Side-chain substitutions in a nanobody against a carrier domain-containing protein

The target is a carrier domain-containing protein from Alphaproteobacteria: MPIIAASEDTMRATAISDWMVNYISSVIDMPKDSFPVNERFDNYGLDSVEITIMCGMMEEQYEIEVSPSEVFDNPSVAALSSHIAQRISERSATI

The starting nanobody, numbered sequentially rather than by an antibody scheme, is: QLQLVESGGGLVQAGGSLRLSCTASGSTDAMGWFRQGPGKEREFVASIYIFTGSTYYVDSVKGRFTISRDNAKNTLYLQMNSLKSEDTAVYYCAALRWNRRDIRPHWGKGTRVTVSS

Modelled complex:
Amino acid sequence: MPIIAASEDTMRATAISDWMVNYISSVIDMPKDSFPVNERFDNYGLDSVEITIMCGMMEEQYEIEVSPSEVFDNPSVAALSSHIAQRISERSATI
Amino acid sequence: QLQLVESGGGLVQAGGSLRLSCTASGSTDAMGWFRQGPGKEREFVASIYIFTGSTYYVDSVKGRFTISRDNAKNTLYLQMNSLKSEDTAVYYCAALRWNRRDIRPHWGKGTRVTVSS
């Protein structure tokens, strides 16, 4: 993968992570500073209803569908944001 | 069509300072600076993200460079202090702006920074 493309994927993943941190901090009492992006959602009490709402809002922001199985397989801000960024990269495979 | 216009490059002595600016023609989700030195590939320098204001830097510039943004003006800044000859490069502004039709990052044309020893 070209270095420029890898840098773009990193920016995409981080932009999605940034959105999730802002959203989750607004829903539960967690600080944005030093947010535990590698911690599982269930470890800090983000329940399935809130995850469903978050996924719907992500679909509007990034125009992709985020399924429950994707959240199950990628159960942290860091894992899910990287997964979604990769999906967006694959969607833009046309030059 | 998102447009990015950089300014602020120039010639500066080692140890000196410069401030780069980049104005975007519309809103962005993330912005950053990349640079390409003589004979080198383009590399990441710094980025800033709109929702939390989080910033990230390549290790070689930490403590010397500060990225910031004026959201009202859609303007990104890079304050570069304690400049070294290895900071000599063309500096490019980059931005992400999501919608169904515009999923690729946008790039400015670059501004040249030369650090003389």
């Amino acid at each position: 993968m070209p270095i420029i493309a890898a840098s773009e994927d990193t920016m995409r993943a981080t932009a999605i992570s940034d959105w999730m941190v802002n959203y989750i901090s607004s829903v539960i009492d967690m600080p944005k500073d030093s947010f535990p992006v590698n911690e599982r959602f269930d470890n800090y009490g983000l329940d399935s209803v809130e995850i469903t709402i978050m996924c719907g809002m992500m679909e509007e922001q990034y125009e992709i569908e985020v399924s429950p199985s994707e959240v199950f397989d990628n159960p942290s801000v860091a894992a899910l944001s990287s997964h979604i960024a990769q999906r967006i990269s694959e969607r833009s495979a046309t030059i | 069509q998102l447009q990015l216009v950089e300014s602020g490059g120039g010639l500066v002595q080692a140890g000196g300072s410069l401030r780069l600016s980049c104005t975007a023609s519309g809103s962005t989700d993330a912005m950053g600076w990349f640079r390409q030195g003589p004979g080198k590939e383009r590399e990441f320098v710094a980025s800033i993200y709109i929702f939390t204001g989080s910033t990230y830097y390549v290790d070689s510039v930490k403590g010397r460079f500060t990225i910031s943004r004026d959201n009202a003006k859609n303007t990104l800044y890079l304050q570069m202090n304690s400049l070294k000859s290895e900071d000599t490069a063309v500096y490019y502004c980059a931005a992400l702006r999501w919608n169904r039709r515009d999923i690729r990052p946008h790039w400015g044309k670059g501004t040249r920074v030369t650090v003389s020893s």

All complexes described here are modelled, and all binding outcomes are predictions, not measurements.

The first mutant carries Ala30Val and Arg100Lys, which in the model appear to leave the binder far worse at binding the target. Originally, Ala30 grazes target Met11 and Ala15, while Arg100 forms a salt bridge with target Glu63. The mutant cannot be placed reliably, so crowding by valine and the shorter reach of lysine are only possible explanations.

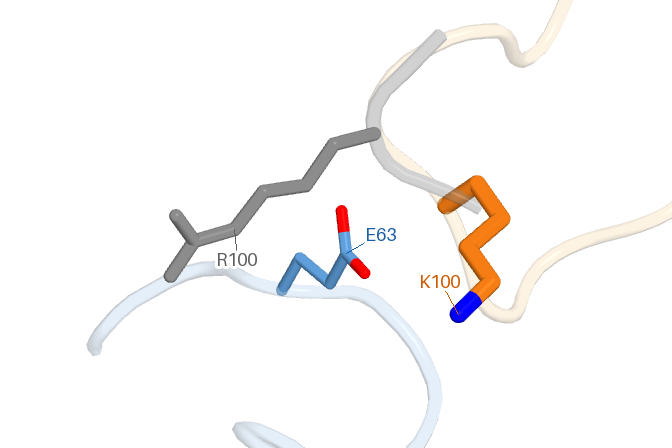
Arg100Lys is overlaid on the earlier pose near target Glu63, with the old side chain gray, the new one orange and target residues blue. Throughout, dashed lines are the polar contacts of just the one model drawn; the discussion ignores those that don't recur across predictions.

Compared with the starting design, the Phe51Met and Arg104Lys mutant ranks far lower for predicted binding. Phe51 lies against target Asp18, Trp19 and Asn22 and hydrogen-bonds to Asp18 through its backbone, whereas Arg104 only brushes target Arg12. No dependable pose emerges, but flexible methionine may cover this helical surface less well than a flat ring.

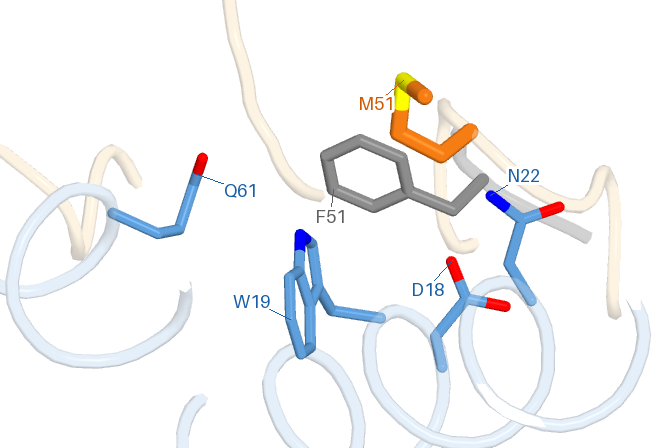
Phe51Met is overlaid on the earlier pose beside target Asp18, Trp19, Asn22 and Gln61.

With Phe51Ser and Gly53Met included, the binder is expected to underperform the starting design. Serine removes the ring that meets target Trp19, and methionine adds bulk where Gly53 just reaches target Asp18. Either could disturb the fit, but the mutant's placement is too uncertain to say.

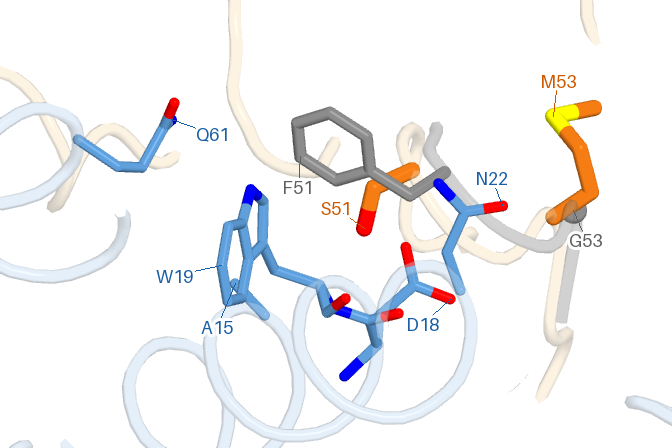
Phe51Ser and Gly53Met are overlaid on the earlier pose near target Asp18, Trp19 and Asn22.

Following Ile103Gly and Pro105Leu, the modelled complex shows greatly improved binding. Position 103 exchanges its contact with target Ser92 for a backbone hydrogen bond to target Arg12. Leu105 keeps proline's contact with target Glu8 and also reaches Met11. Glycine and the removal of proline may let the loop settle against this helix, with leucine offering a nonpolar partner for methionine. Their contributions cannot be separated, and both are carried forward in the best design so far.

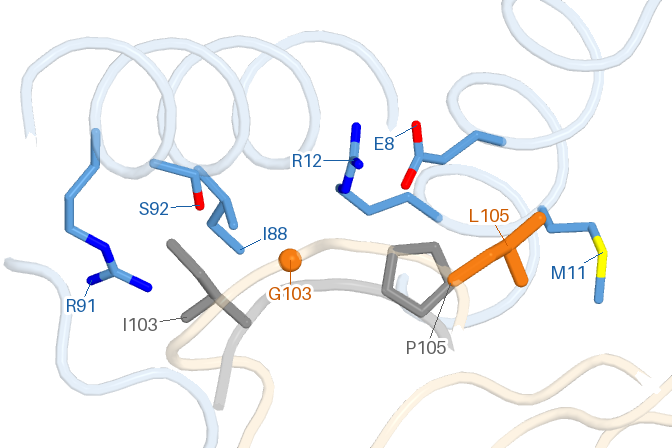
Ile103Gly and Pro105Leu are shown with target Glu8, Met11, Arg12 and Ser92.

Relative to the best design so far, the binder carrying Tyr49Gln and Gly103Ala shows a loss of predicted affinity. Tyr49 spans target Thr14, Ala15 and Asp18, of which glutamine misses Thr14, while Ala103 retains the backbone bond to target Arg12. The binder shifts, gaining contacts with target Ser7, Glu8 and Thr10 but separating its Phe51 from target Asp18. The new contacts seem insufficient compensation.

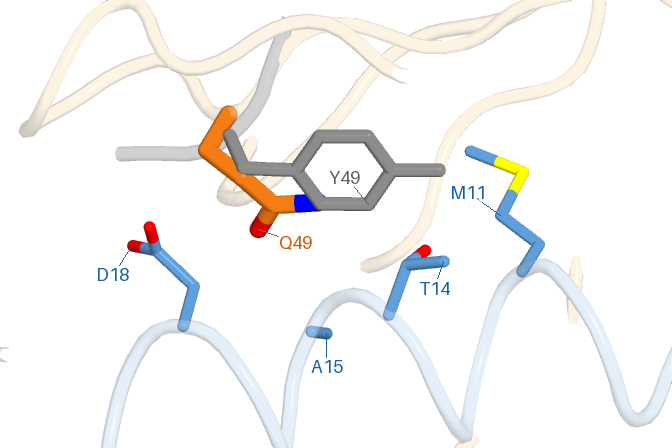
Tyr49Gln is shown with target Met11, Thr14, Ala15 and Asp18.

The Phe51Val and Leu105Arg form is predicted to perform far worse than the best design so far. With no credible pose, only the old contacts offer guidance. Valine is probably too short to replace the ring against target Asp18, Trp19 and Asn22. Arginine might pair with target Glu8, but it also brings charge to where leucine meets the nonpolar target Met11.

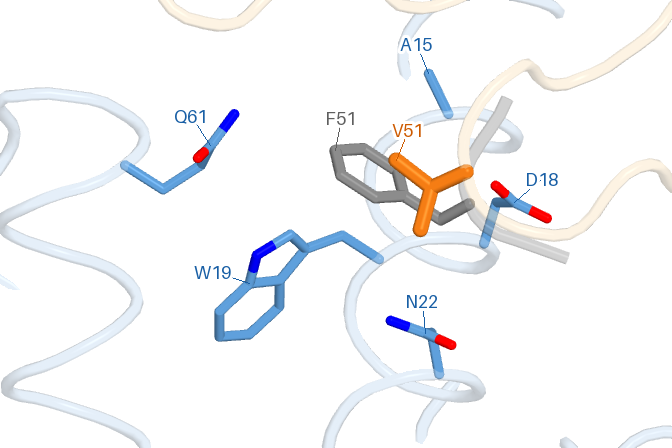
Phe51Val is overlaid on the earlier pose beside target Asp18, Trp19 and Asn22.

In the model, Tyr49Lys and Gly103Asp appear to make binding much weaker. Lysine replaces the ring lying across target Thr14, Ala15 and Asp18, and aspartate restricts a backbone that bonds to target Arg12. Each new charge is opposite to a nearby target charge, yet the complex has no reliable arrangement, which suggests that charge matching alone cannot replace shape and flexibility.

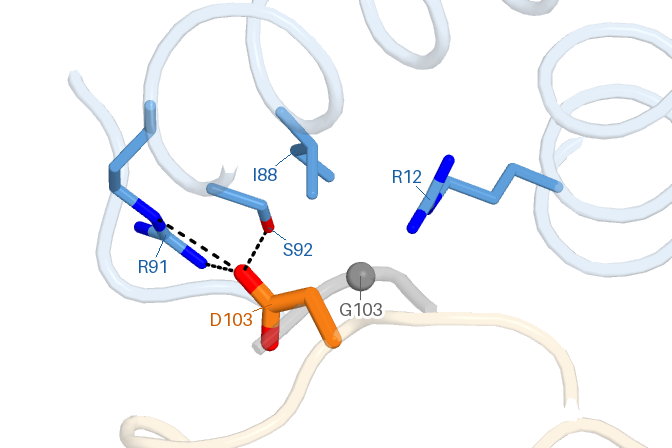
Gly103Asp is shown with target Arg12, Ile88, Arg91 and Ser92.

Set against the best design so far, the Tyr49Asn and Arg100Tyr mutant ranks far lower for computed binding. Asn49 gains a hydrogen bond to target Asp18 but gives up Thr14 and Ala15. Tyr100 finds no lasting partner, whereas the Arg100 backbone bonds to target Arg91. The pose also moves, drawing binder Phe51 off target Asp18, so the added polar bond apparently does not repay the losses.

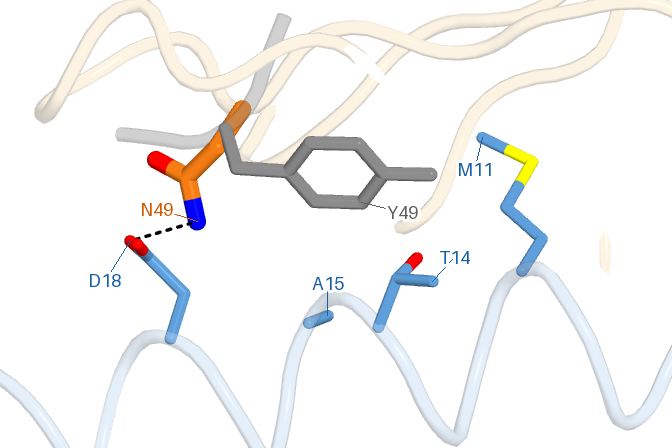
Tyr49Asn is shown with target Met11, Thr14, Ala15 and Asp18.

With Phe51Tyr and Trp98Leu included, the binder is expected to outbind the best design so far. Tyr51 preserves the contacts with target Asp18, Trp19 and Asn22 and adds a hydrogen bond to target Gln61, presumably through its hydroxyl. Trp98 offers only a backbone bond to Gln61 in the preceding design, whereas Leu98 nestles among target Arg12, Ile16 and Tyr62. A compact aliphatic group may suit that largely nonpolar site better than a broad indole. Both substitutions are carried forward.

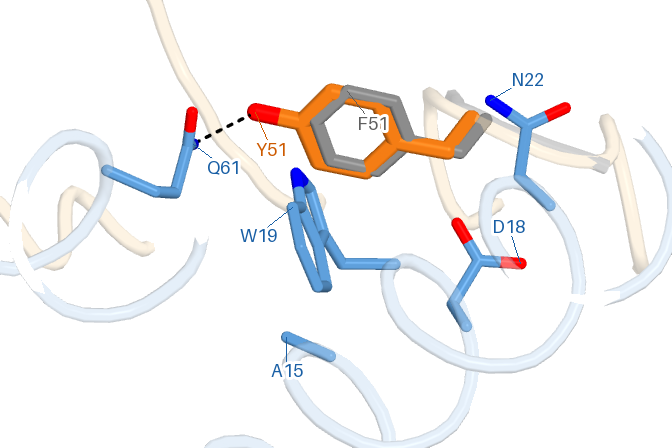
Phe51Tyr is shown with target Asp18, Trp19, Asn22 and Gln61.

After Thr52His and Leu98Asp, the complex shows severely impaired binding in the model. Thr52 hydrogen-bonds to target Asp18 through both backbone and side chain and touches target Val21, Asn22 and Lys32. Histidine loses the side-chain bond along with Val21 and Asn22. Asp98 abandons the site around target Ile16 and Tyr62, plausibly because burying a carboxylate there is costly.

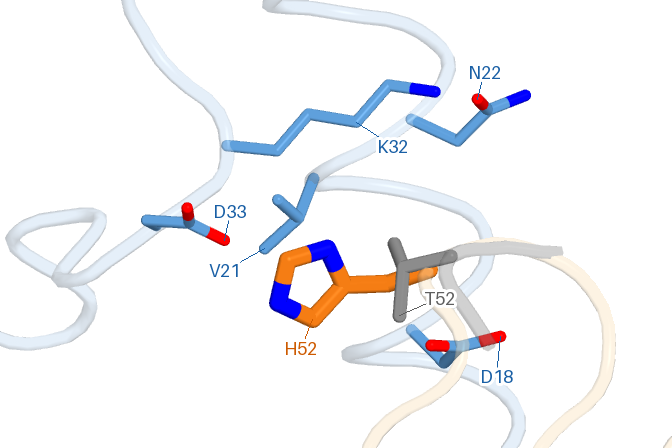
Thr52His is shown with target Asp18, Val21, Asn22 and Lys32.

In comparison with the best design so far, the binder carrying Asp29Trp and Tyr51Asn shows a large loss of predicted affinity. Trp29 spreads over target Ala15, Trp19, Tyr62 and Ile64, and Asn51 still meets target Asp18, Trp19 and Asn22. However, both positions lose their hydrogen bonds to target Gln61. Those bonds, or the broad face of the tyrosine, may be worth more than the added tryptophan surface.

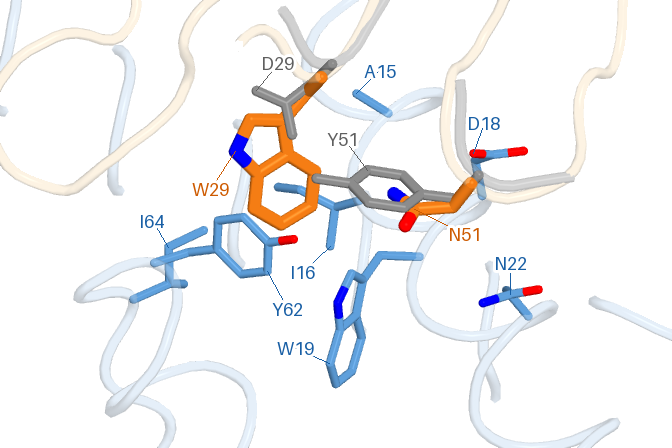
Tyr51Asn and Asp29Trp are shown with target Ala15, Asp18, Trp19, Asn22, Tyr62 and Ile64.

The Arg101Gly and Asp102Trp form is predicted to perform about on a par with the best design so far. Arg101 only skims target Arg91 and Ile95, so glycine probably sacrifices little. Trp102 keeps the backbone bond to target Ser92 and trades the one to Arg91 for packing against Arg91 and Ile95. This edge of the interface seems tolerant, but the pair is not retained.

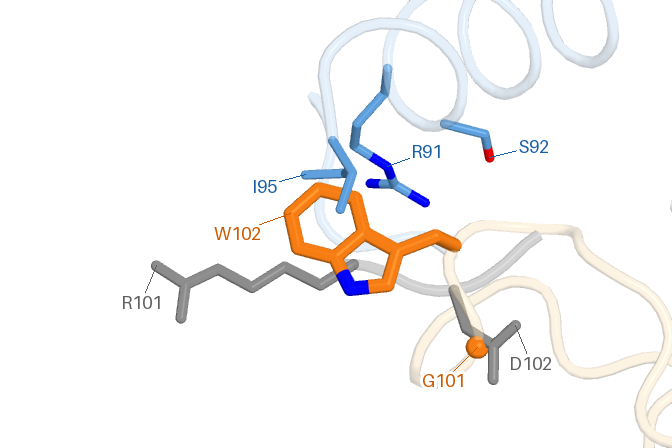
Asp102Trp and Arg101Gly are shown with target Arg91, Ser92 and Ile95.

As modelled, Tyr56Thr and Leu98Phe leave the binder far poorer at binding the target. Thr56 still touches target Thr14, while Phe98 keeps target Tyr62 but exchanges Arg12 and Ile16 for Ala15 and Ile88. Elsewhere, binder Tyr49 loses target Thr14 and binder Tyr51 loses target Asp18. The larger residue at 98 may unseat these rings, although the smaller one at 56 could also contribute.

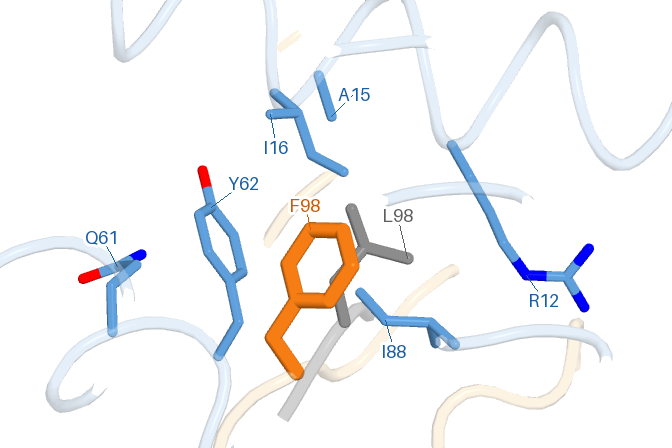
Leu98Phe is shown with target Arg12, Ala15, Ile16, Tyr62 and Ile88.

Benchmarked against the best design so far, the Tyr51His and Leu98Trp mutant ranks far lower for predicted binding. Trp98 reaches target Ile16, Tyr62 and Ile88 but loses Arg12. The binder shifts, His51 holds none of tyrosine's contacts, and binder Thr52 loses its backbone bond to target Asp18. Since tryptophan coexists with a well-seated Phe51 in earlier designs, histidine probably accounts for part of the damage.

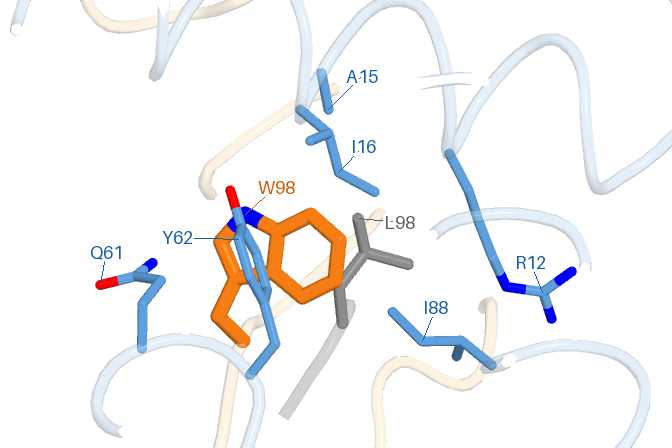
Leu98Trp is shown with target Arg12, Ile16, Tyr62 and Ile88.

When Tyr49Gln and Arg104Lys are included, the binder is expected to fall far short of the best design so far. Gln49 keeps target Asp18 but loses Thr14 and Ala15, and binder Tyr56 also parts from Thr14. Position 104 remains marginal with either side chain. The contacts thus point to the missing ring, which may also support Tyr56, though no mutant isolates it.

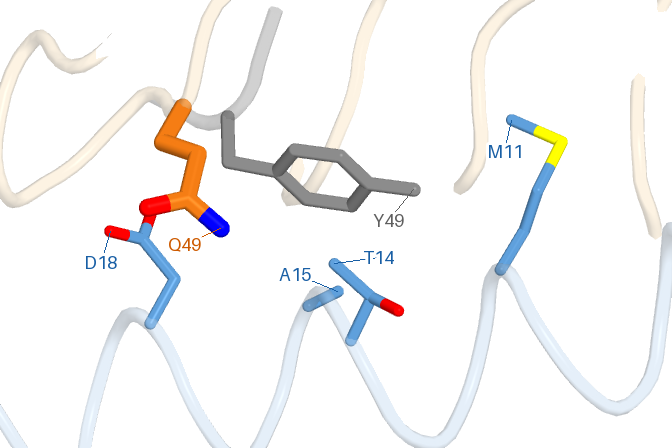
Tyr49Gln is shown beside target Met11, Thr14, Ala15 and Asp18.

Following Asp29Thr and Ala30Arg, computed binding is greatly impaired. Asp29 hydrogen-bonds to target Gln61, and Ala30 sits at the fringe of target Met11 and Ala15. The mutant yields no trustworthy pose, but threonine may forfeit that bond, and a long, charged arginine may not fit beside those nonpolar residues.

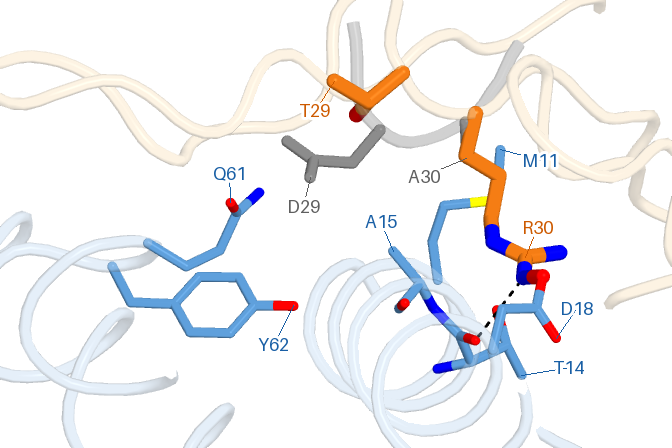
Ala30Arg and Asp29Thr are shown with target Met11, Ala15 and Gln61.

Relative to the best design so far, the binder carrying Thr52Arg and Arg100Asn shows essentially no change in predicted affinity. Arg52 keeps the backbone bond to target Asp18, replaces the hydroxyl's bond with a salt bridge, and bonds to the backbone of target Lys32. Asn100 stays against target Glu63 and adds hydrogen bonds with target Tyr62 and Arg91. The extra bonds bring no clear gain, perhaps because they compete with water, and the pair is not kept.

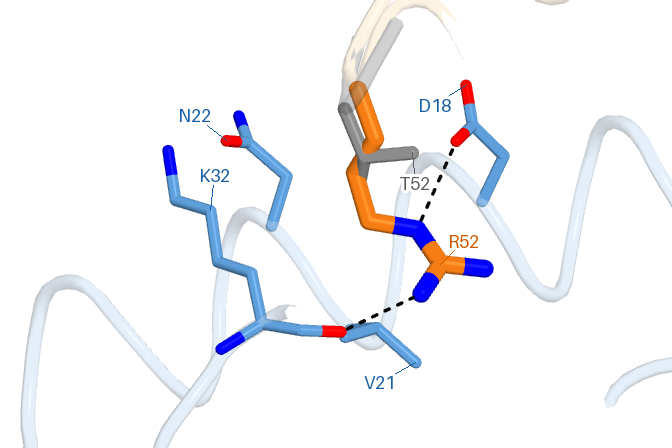
Thr52Arg is shown with target Asp18, Val21, Asn22 and Lys32.

The Tyr51Phe and Arg100Ile form is predicted to perform about as well as the best design so far. Phe51 loses the bond to target Gln61 but retains Asp18, Trp19 and Asn22, and Ile100 gives up target Glu63. The ring at 51 therefore seems more important than its hydroxyl. This hints that Leu98 supplies much of the earlier joint gain, although the change at 100 prevents a clean comparison. Neither substitution is adopted.

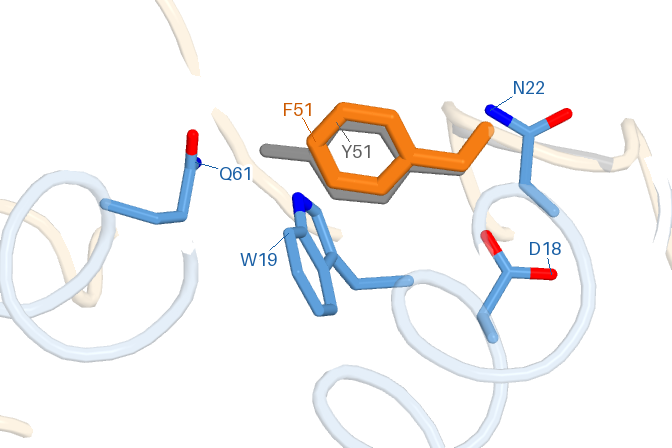
Tyr51Phe is shown with target Asp18, Trp19, Asn22 and Gln61.

The best design overall carries Phe51Tyr, Trp98Leu, Ile103Gly and Pro105Leu. It ranks far above the start for predicted binding, and its interface is modelled with confidence.

Its sequence is: QLQLVESGGGLVQAGGSLRLSCTASGSTDAMGWFRQGPGKEREFVASIYIYTGSTYYVDSVKGRFTISRDNAKNTLYLQMNSLKSEDTAVYYCAALRLNRRDGRLHWGKGTRVTVSS

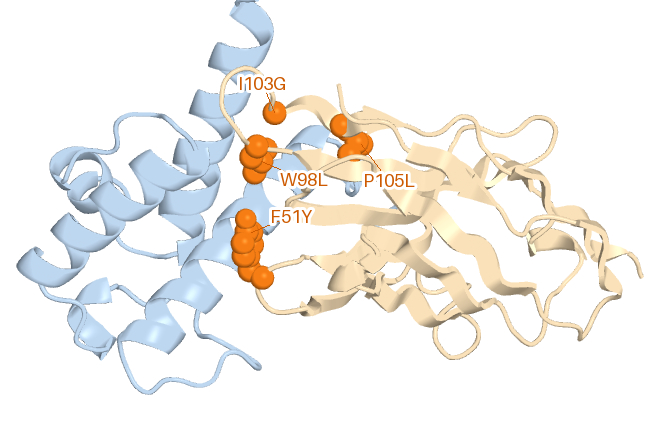
The whole final complex is shown with the target pale blue, the binder pale orange and the side chains that differ from the start as orange spheres.

The predictions favor a binder that follows the target helix from Glu8 to Asn22, although the paired substitutions make each positional preference an inference. They favor tyrosine at binder position 49, across target Thr14, Ala15 and Asp18, and tyrosine or phenylalanine at 51, beside target Trp19. Position 52 appears to need a side chain that bonds to target Asp18, as threonine and arginine do. Leucine is preferred at 98, among target Arg12, Ile16 and Tyr62, as is the combination of Gly103 and Leu105 against target Glu8, Met11 and Arg12.

Binder Asp29, Ala30 and Tyr56 are best retained on this evidence, while positions 100 to 102 accept some variation. The predictions disfavor smaller or aliphatic replacements for the rings at 49 and 51, added bulk at 30, a carboxylate or large ring at 98, and charge at 103 or 105. New contacts elsewhere do not appear to compensate for loosening the fit around target Asp18.